The target was a bacterial YCII-related domain-containing protein, or possibly a single domain of it.

Target sequence: MQFLIFLYDATDAGAQERRARIRPDHLKRAEHFQHANHLLIGGALLNDAGDVIGSAAAIQFDTRAELDEWFNTDPYKLGNVWARMEVHNFRVAPHYNIQPIIKETH

The binder was a nanobody with this starting sequence: EVQLVESGGGLVQPGGSLTLSCAASGSILSISFMAWYRQAPGKKRELVAGIFASGVPQYMDSVKGRFTISRDNAKNSVYLQMNSLRAEDTAVYYCAAVLPTPSPRLYWGQGTLVTVSS

In silico complex, binder last:
């Protein structure tokens, strides 16, 4: 299942500082999900002034429940950077050559 | 399979101190986040403190300045030093971990009871 998601940052005075502090842990996790073909594209949402106000991604999981677990376990959610997730069911256009999810065991 | 084993719970008087320990065993990967949650009777489980692999800690507001979380990455262990304990801190405390695999779930320990009472 593919999703287009928007992840909105908390709006309190400390939120931008928390995002900067937690960003290395967030990017390391995002890299693992990208390498497993879960995270198809991701980036920061910007306002007109170029300030970061959140994140957006195209992401795939077998179920909606796995997407919700991904959100609730992300460093940005655990560290109170992301306040909420807006989720849209999505179909990536055929020419993007989307690869299947890689299921790794240890 | 990863297993989390908590220890250090017990009965303590208000104003007292306890140290909780949790060790992860099994397939030992670098753990991205380790945390303590607690659940009091009739309440939902809540995050008490967590620590990222980078060493960045997180605390709920009511425990800031009283509790200190730390981790030993070599032992895959997390510790919660609880000082100035209050009756409202009474709960079952659960160790939790997020693995660096593309599995998006928390792994849970069995829990250890902390009772703060005169």
């Amino acid at each position: 299942m593919q999703f287009l998601i928007f992840l909105y940052d908390a709006t309190d005075a400390g939120a931008q500082e928390r995002r900067a502090r937690i960003r290395p842990d967030h990017l390391k996790r995002a890299e693992h999900f990208q390498h497993a073909n879960h995270l198809l594209i991701g980036g920061a949402l910007l306002n007109d002034a170029g300030d970061v106000i959140g994140s957006a991604a195209a992401i795939q999981f077998d179920t909606r429940a796995e997407l919700d677990e991904w959100f609730n376990t992300d460093p940005y959610k655990l560290g109170n950077v992301w306040a909420r997730m807006e989720v849209h069911n999505f179909r990536v256009a055929p020419h993007y050559n989307i690869q299947p999810i890689i299921k790794e065991t240890h | 399979e990863v297993q989390l084993v908590e220890s250090g719970g017990g009965l303590v008087q208000p104003g007292g101190s306890l140290t909780l320990s949790c060790a992860a065993s099994g397939s030992i990967l670098s753990i991205s986040f380790m945390a303590w949650y607690r659940q009091a009777p009739g309440k939902k489980r809540e995050l008490v403190a967590g620590i990222f692999a980078s060493g960045v800690p997180q605390y709920m507001d009511s425990v800031k300045g009283r509790f200190t979380i730390s981790r030993d990455n070599a032992k895959n262990s997390v510790y919660l030093q609880m000082n100035s304990l209050r009756a409202e801190d009474t709960a079952v405390y659960y160790c939790a971990a997020v693995l660096p695999t593309p599995s998006p779930r928390l792994y849970w320990g069995q829990g250890t009871l902390v009772t703060v009472s005169s």

The site was mostly helical, formed largely by target residues from R21 to A36 and from E66 to G79. It mixed charged side chains, such as D25 and E69, with nonpolar ones, such as F33, W70, P75 and L78. All structures and changes in binding described here came from computation, not experiment. Residues are numbered sequentially along each chain, not by an antibody scheme. Every substitution was made in the binder and compared with the baseline, the best design up to that point.

## Trial 1: Q58->V

Q58, in the binder's CDR2, only grazed target L78 and G79. Replacing it with valine was predicted to strengthen binding, and the variant became the baseline. V58 rested against target G79, while binder framework residue L47 gained contact with target L78. Glycine leaves its backbone exposed, and a compact nonpolar side chain probably fitted that surface better than a flexible amide.

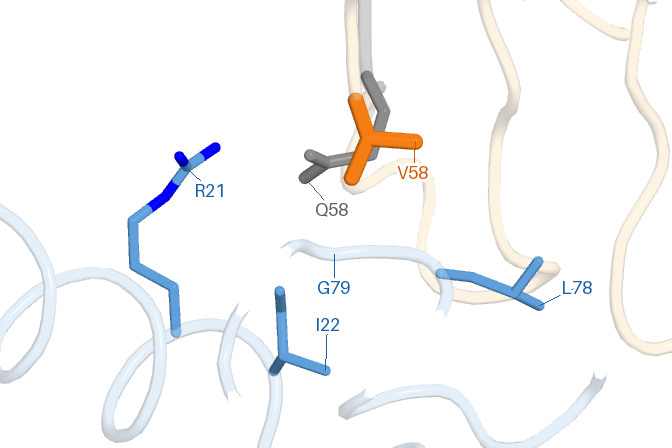
Q58->V near target R21, I22, L78 and G79, with the old side chain gray, the new one orange and target residues blue. Each close-up shows one of several predicted models, with close polar atoms joined by dashes; the text counts only contacts that most of the models share.

## Trial 2: V58->A

The valine lying against target G79 was shortened to alanine. Predicted binding weakened sharply, so V58 stayed. The variant could not be placed reliably on the target; a lone methyl group may have been too small to fill the space.

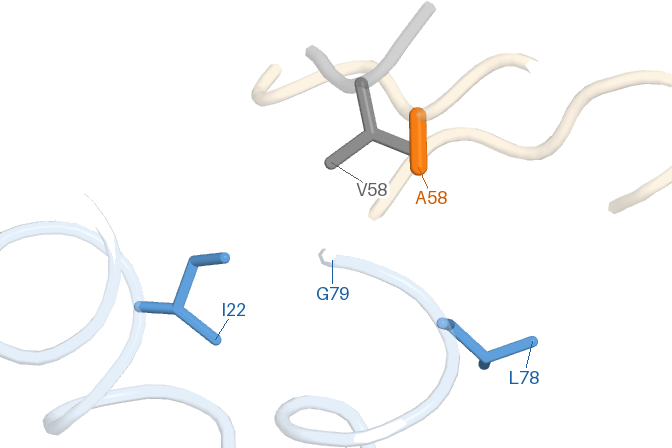
V58->A beside target I22, L78 and G79.

## Trial 3: F52->K + P102->Y

F52 in CDR2 lay against target I22, D25, P75 and L78, and P102 in CDR3 against target A36 and E104. The pair was predicted to weaken binding greatly and was dropped. No dependable binding arrangement emerged. A charge on a largely nonpolar patch, or a reshaped CDR3, could have been responsible.

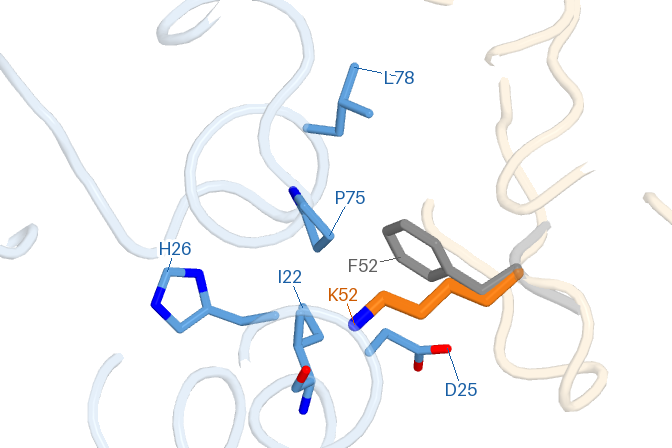
F52->K, with the variant superposed on the baseline pose, among target I22, D25, H26, P75 and L78.

## Trial 4: V58->K

Lysine replaced the valine that covered target G79. The computed result was much weaker binding, and the baseline stood. The binder's placement was uncertain, but a long, charged side chain plausibly suited this close contact poorly.

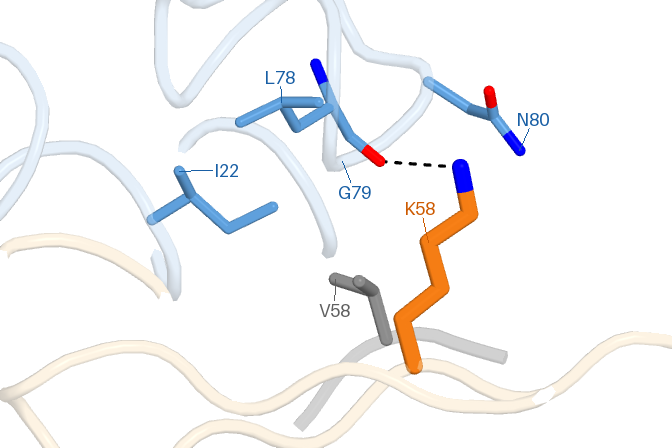
V58->K with target I22, L78, G79 and N80.

## Trial 5: V98->E + P100->D

In CDR3, V98 rested on target T73 and P100 brushed target H32. Together the substitutions were predicted to strengthen binding, and both were carried forward.

E98 formed a salt bridge with target R29 and a hydrogen bond to T73. D100 paired with target K28, and both packed against and hydrogen-bonded to target H32. Binder P104 lost its backbone hydrogen bond to target T73. The acids complemented a basic stretch of helix, although removing proline's backbone constraint could also explain the gain.

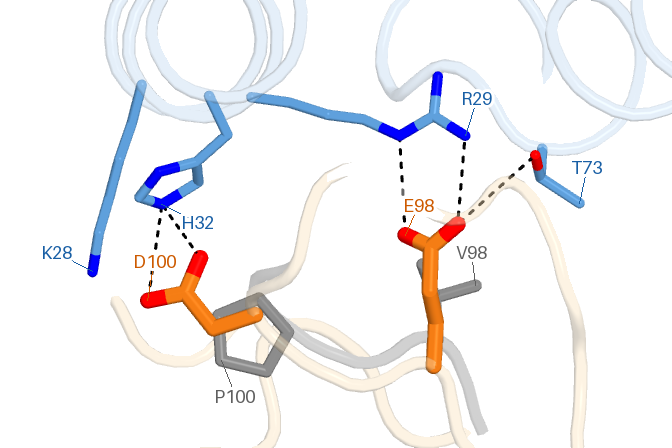
V98->E + P100->D facing target K28, R29, H32 and T73.

## Trial 6: E98->V + D100->S

This pair removed the acids that engaged target R29 and T73 (E98) and target K28 and H32 (D100). Predicted binding was essentially unchanged, and the baseline kept both acids.

V98 returned to target T73, and S100 only skimmed target H32. Binder P104 regained its backbone bond to T73, while V58 lost a contact it had acquired with target L78. The salt bridges thus seemed dispensable, suggesting that the earlier gain owed something to losing P100.

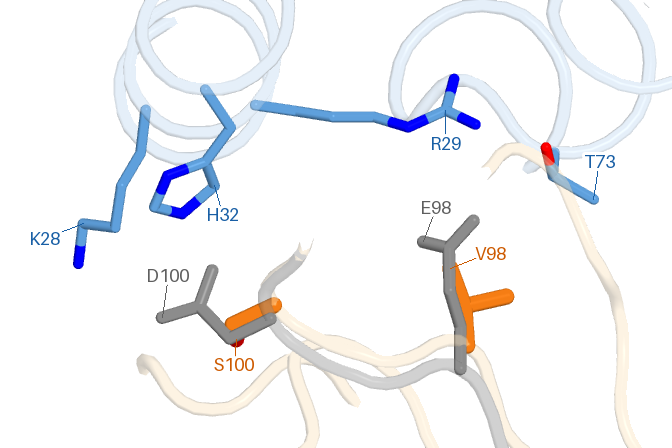
E98->V + D100->S with target K28, R29, H32 and T73.

## Trial 7: S54->F + V56->K

In CDR2, S54 hydrogen-bonded to target D25, and V56 lightly touched target R21, I22 and D25. Binding was predicted to weaken severely, so neither substitution was kept. No reliable complex was obtained. Phenylalanine could not supply serine's hydroxyl, and lysine may have been repelled by target R21, but the effects were not separated.

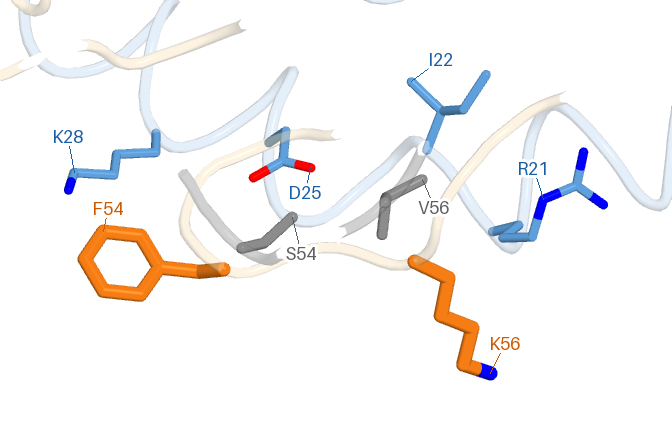
S54->F + V56->K near target R21, I22, D25 and K28.

## Trial 8: F33->M + V58->S

The binder's F33, in CDR1, leaned on target L78, while V58 covered target L78 and G79. A large predicted weakening left the baseline in place. The variant had no well-defined position on the target. By analogy with alanine, the small serine was a plausible cause, though methionine was not tested alone.

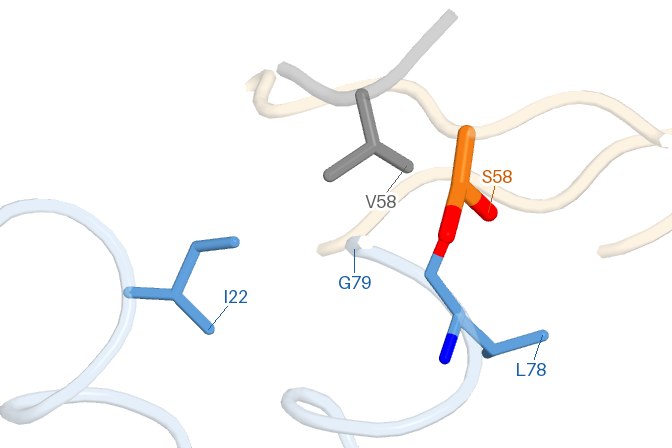
V58->S beside target I22, L78 and G79.

## Trial 9: V58->Y

Tyrosine took the place of the valine against target L78 and G79. It was predicted to weaken binding markedly and was discarded. With no trustworthy pose to inspect, the simplest inference was that the ring was too bulky for the space.

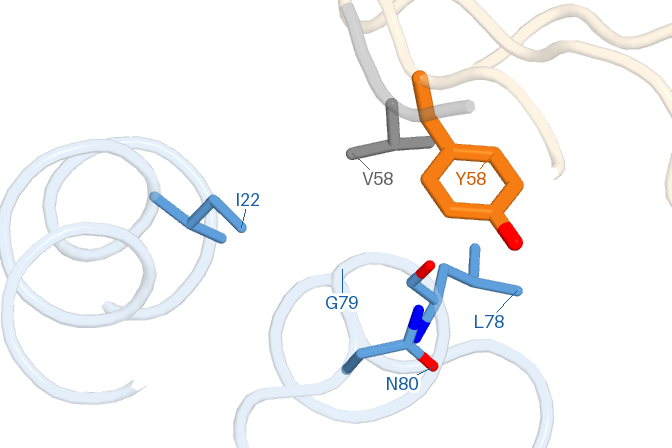
V58->Y with target I22, L78, G79 and N80.

## Trial 10: V56->W + E98->S

V56 sat at the fringe of target R21, I22 and D25, and E98 bonded to target R29 and T73. Modelled binding weakened, and the baseline was retained. W56 packed against target R21 and I22, and binder P104 recovered its backbone bond to T73, but S98 made no lasting contact. Position 98 may need to touch the target, as both valine and glutamate had, or the tryptophan may have carried its own cost.

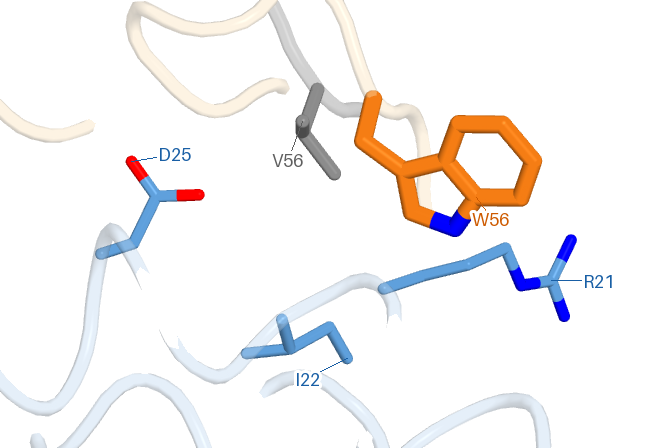
V56->W next to target R21, I22 and D25.

## Trial 11: S32->Y + V58->I

S32 in CDR1 had no persistent target contact, whereas V58 lay on target L78 and G79. The combination was predicted to weaken binding and was not adopted.

Y32 lay against target D25, R29 and P75 and hydrogen-bonded to the D25 backbone, while I58 kept valine's partners. However, binder F52 lost target L78, and E98 lost its bond to target T73. Added bulk at either position may have displaced these existing contacts.

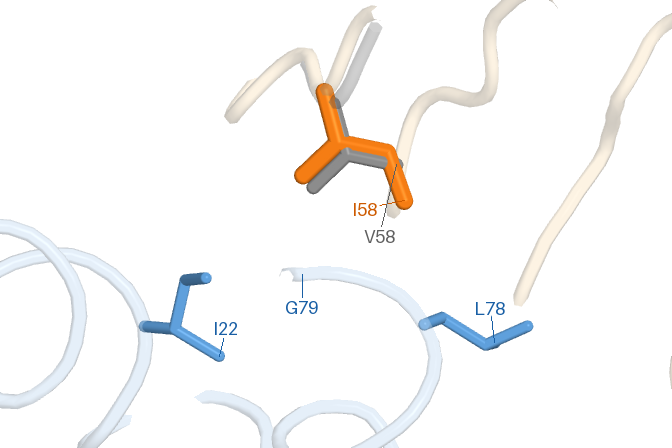
V58->I beside target I22, L78 and G79.

## Trial 12: F52->K + V58->Y

F52 covered target D25, P75 and L78, next to V58 on target L78 and G79. Far weaker binding was predicted, and the baseline held. The binder was modelled in a different pose, with K52 against target Q16 and D51 and Y58 against target Q16, E17 and A20. These contacts probably reflected the loss of the original fit more than a useful alternative.

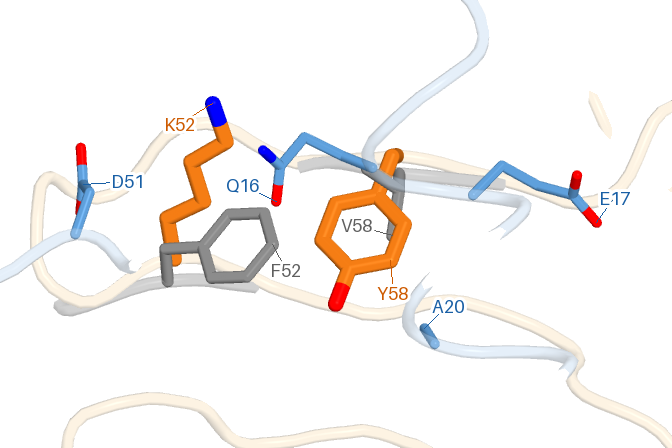
F52->K + V58->Y, with the baseline binder superposed on the variant's pose, near target Q16, E17, A20 and D51.

## Trial 13: F33->M + P57->T

Binder F33 touched target L78, and P57 in CDR2 made a backbone hydrogen bond to target R21. This pair was predicted to strengthen binding, and both substitutions entered the baseline.

M33 and T57 kept those same interactions, while E98 lost its hydrogen bond to target T73, so the contacts did not explain the gain. The tolerance of methionine did point to S58 as the likelier problem in trial 8.

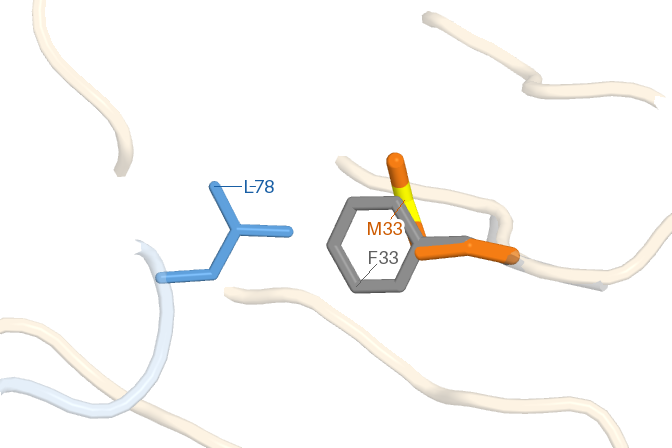
F33->M against target L78.

## Trial 14: F52->N + V58->Y

Asparagine replaced the ring lying on target D25, P75 and L78, and tyrosine replaced the valine on target L78 and G79. The prediction was a steep weakening of binding, and both were set aside. No convincing pose was found. Because Y58 alone had been very unfavorable, the trial said little about asparagine.

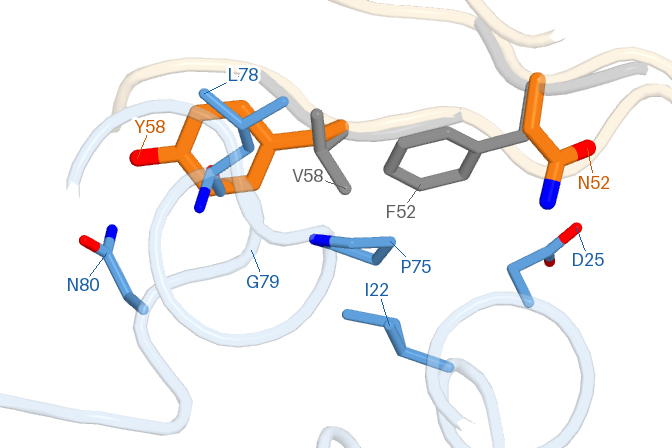
F52->N + V58->Y, with the variant overlaid on the baseline pose, among target I22, D25, P75, L78, G79 and N80.

## Trial 15: T101->I

T101 in CDR3 made only glancing contact with target H32 and F33. Isoleucine left predicted binding about the same, so threonine remained. I101 reached target E104, in a loop, as binder P102 lost contact with that residue. The exchange may simply have cancelled out.

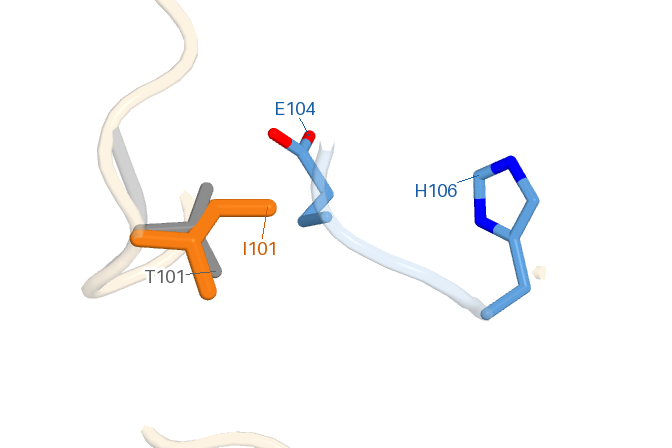
T101->I near target E104 and H106.

## Trial 16: M33->Q + S103->E

M33 rested on target L78, and S103 in CDR3 scarcely reached target F33. No appreciable change in binding was predicted, and the baseline was kept.

Q33 hydrogen-bonded to the backbone of target T73, while E103 stayed peripheral. In CDR2, F52 gained contact with target I22, V56 with target R21, and S54 added a backbone bond to target D25. These interactions may have offset the loss of methionine's packing.

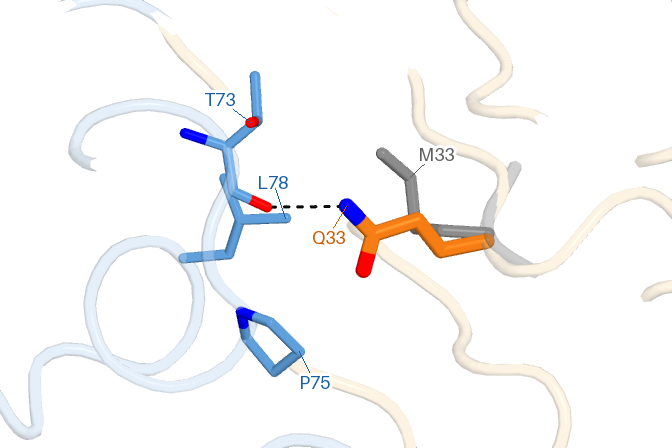
M33->Q with target T73, P75 and L78.

## Trial 17: V58->F + P104->M

V58 sat on target L78 and G79, and P104 in CDR3 nestled against target F33, E69 and W70. The substitutions were predicted to weaken binding substantially and were rejected.

M104 kept proline's partners and also reached target F61 and E66, but F58 touched only target L78. Binder M33 and L47 lost L78, and L106 lost target T73. The larger side chains may have wedged the surfaces apart, with F58 suspect given the tyrosine result.

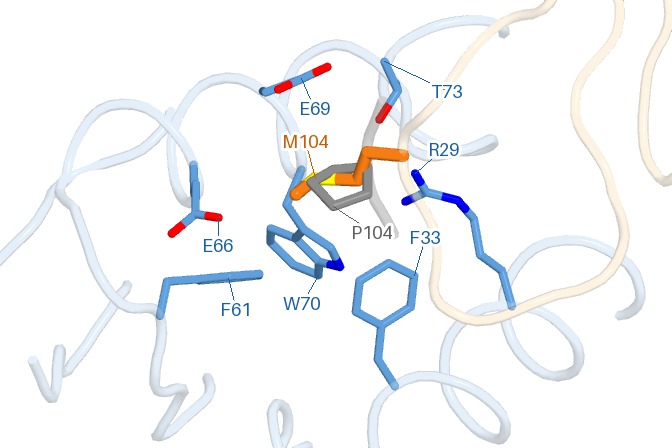
P104->M among target R29, F33, F61, E66, E69, W70 and T73.

## Trial 18: F52->Y

This substitution added a hydroxyl to the ring contacting target D25, P75 and L78. Computed binding weakened greatly, and phenylalanine stayed. Y52 still touched target D25 and P75, but neither it nor binder M33 packed against L78. The hydroxyl probably lacked room or was costly to bury, disturbing the nonpolar cluster.

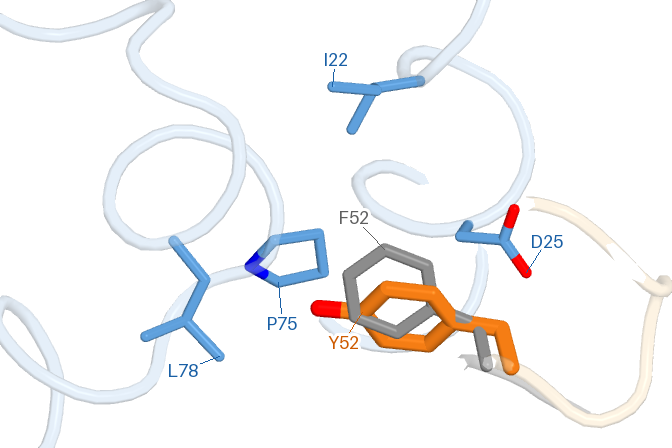
F52->Y beside target I22, D25, P75 and L78.

## Trial 19: D100->E + L106->N

In CDR3, D100 packed against and hydrogen-bonded to target H32, and L106 lay on target T73. Binding was predicted to weaken, leaving the baseline unchanged.

E100 made a salt bridge with target K28 and a backbone hydrogen bond to H32, while N106 made a backbone hydrogen bond to target E69. Binder P104 gained target E66, and P102 lost target E104. The new polar contacts may not have repaid the lost packing, though neither substitution could be blamed alone.

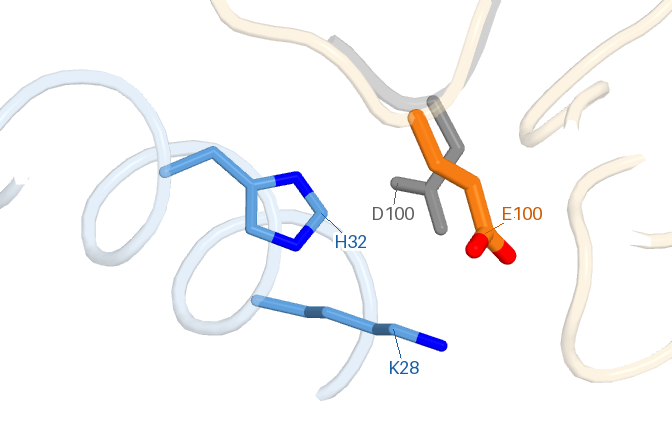
D100->E with target K28 and H32.

## The resulting design

The best design was that of trial 13, carrying F33->M + P57->T + Q58->V + V98->E + P100->D. It was predicted to bind far more strongly than the start, with a confidently modelled interface.

Final sequence: EVQLVESGGGLVQPGGSLTLSCAASGSILSISMMAWYRQAPGKKRELVAGIFASGVTVYMDSVKGRFTISRDNAKNSVYLQMNSLRAEDTAVYYCAAELDTPSPRLYWGQGTLVTVSS

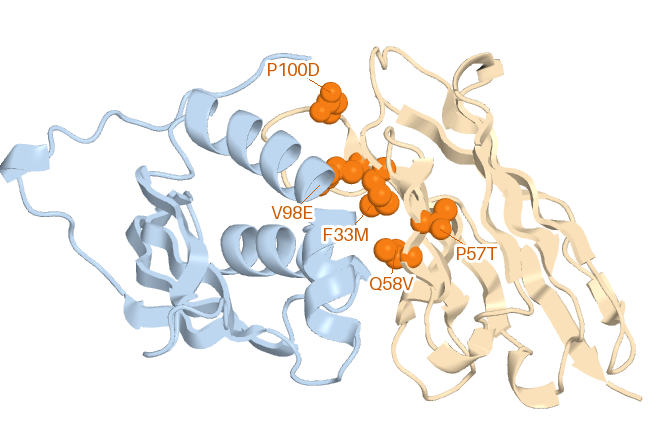
The whole final complex, with the target pale blue, the binder pale orange and side chains that differ from the start shown as orange spheres.

## What this target wants from a binder

The predictions favored a closely fitted nonpolar cluster around target L78, supplied by binder M33, L47, F52 and V58. Position 58, over target G79, preferred valine to smaller, charged or aromatic side chains, and position 52 preferred phenylalanine even to tyrosine. Position 33 was more tolerant. Nearby, the S54 hydroxyl bonded to target D25 and the T57 backbone to target R21.

In CDR3, the favored design placed P102 against target H32, F33, A36 and E104, P104 against target F33, E69 and W70, and L106 on target T73. Binder E98 paired with target R29 and D100 with target H32, although valine and serine together served about as well.

The predictions argued against resizing binder position 58, adding polarity at 52, or combining bulk at 54 with positive charge at 56. Extra contacts were not in themselves an advantage, least of all when they came at the expense of packing around target L78.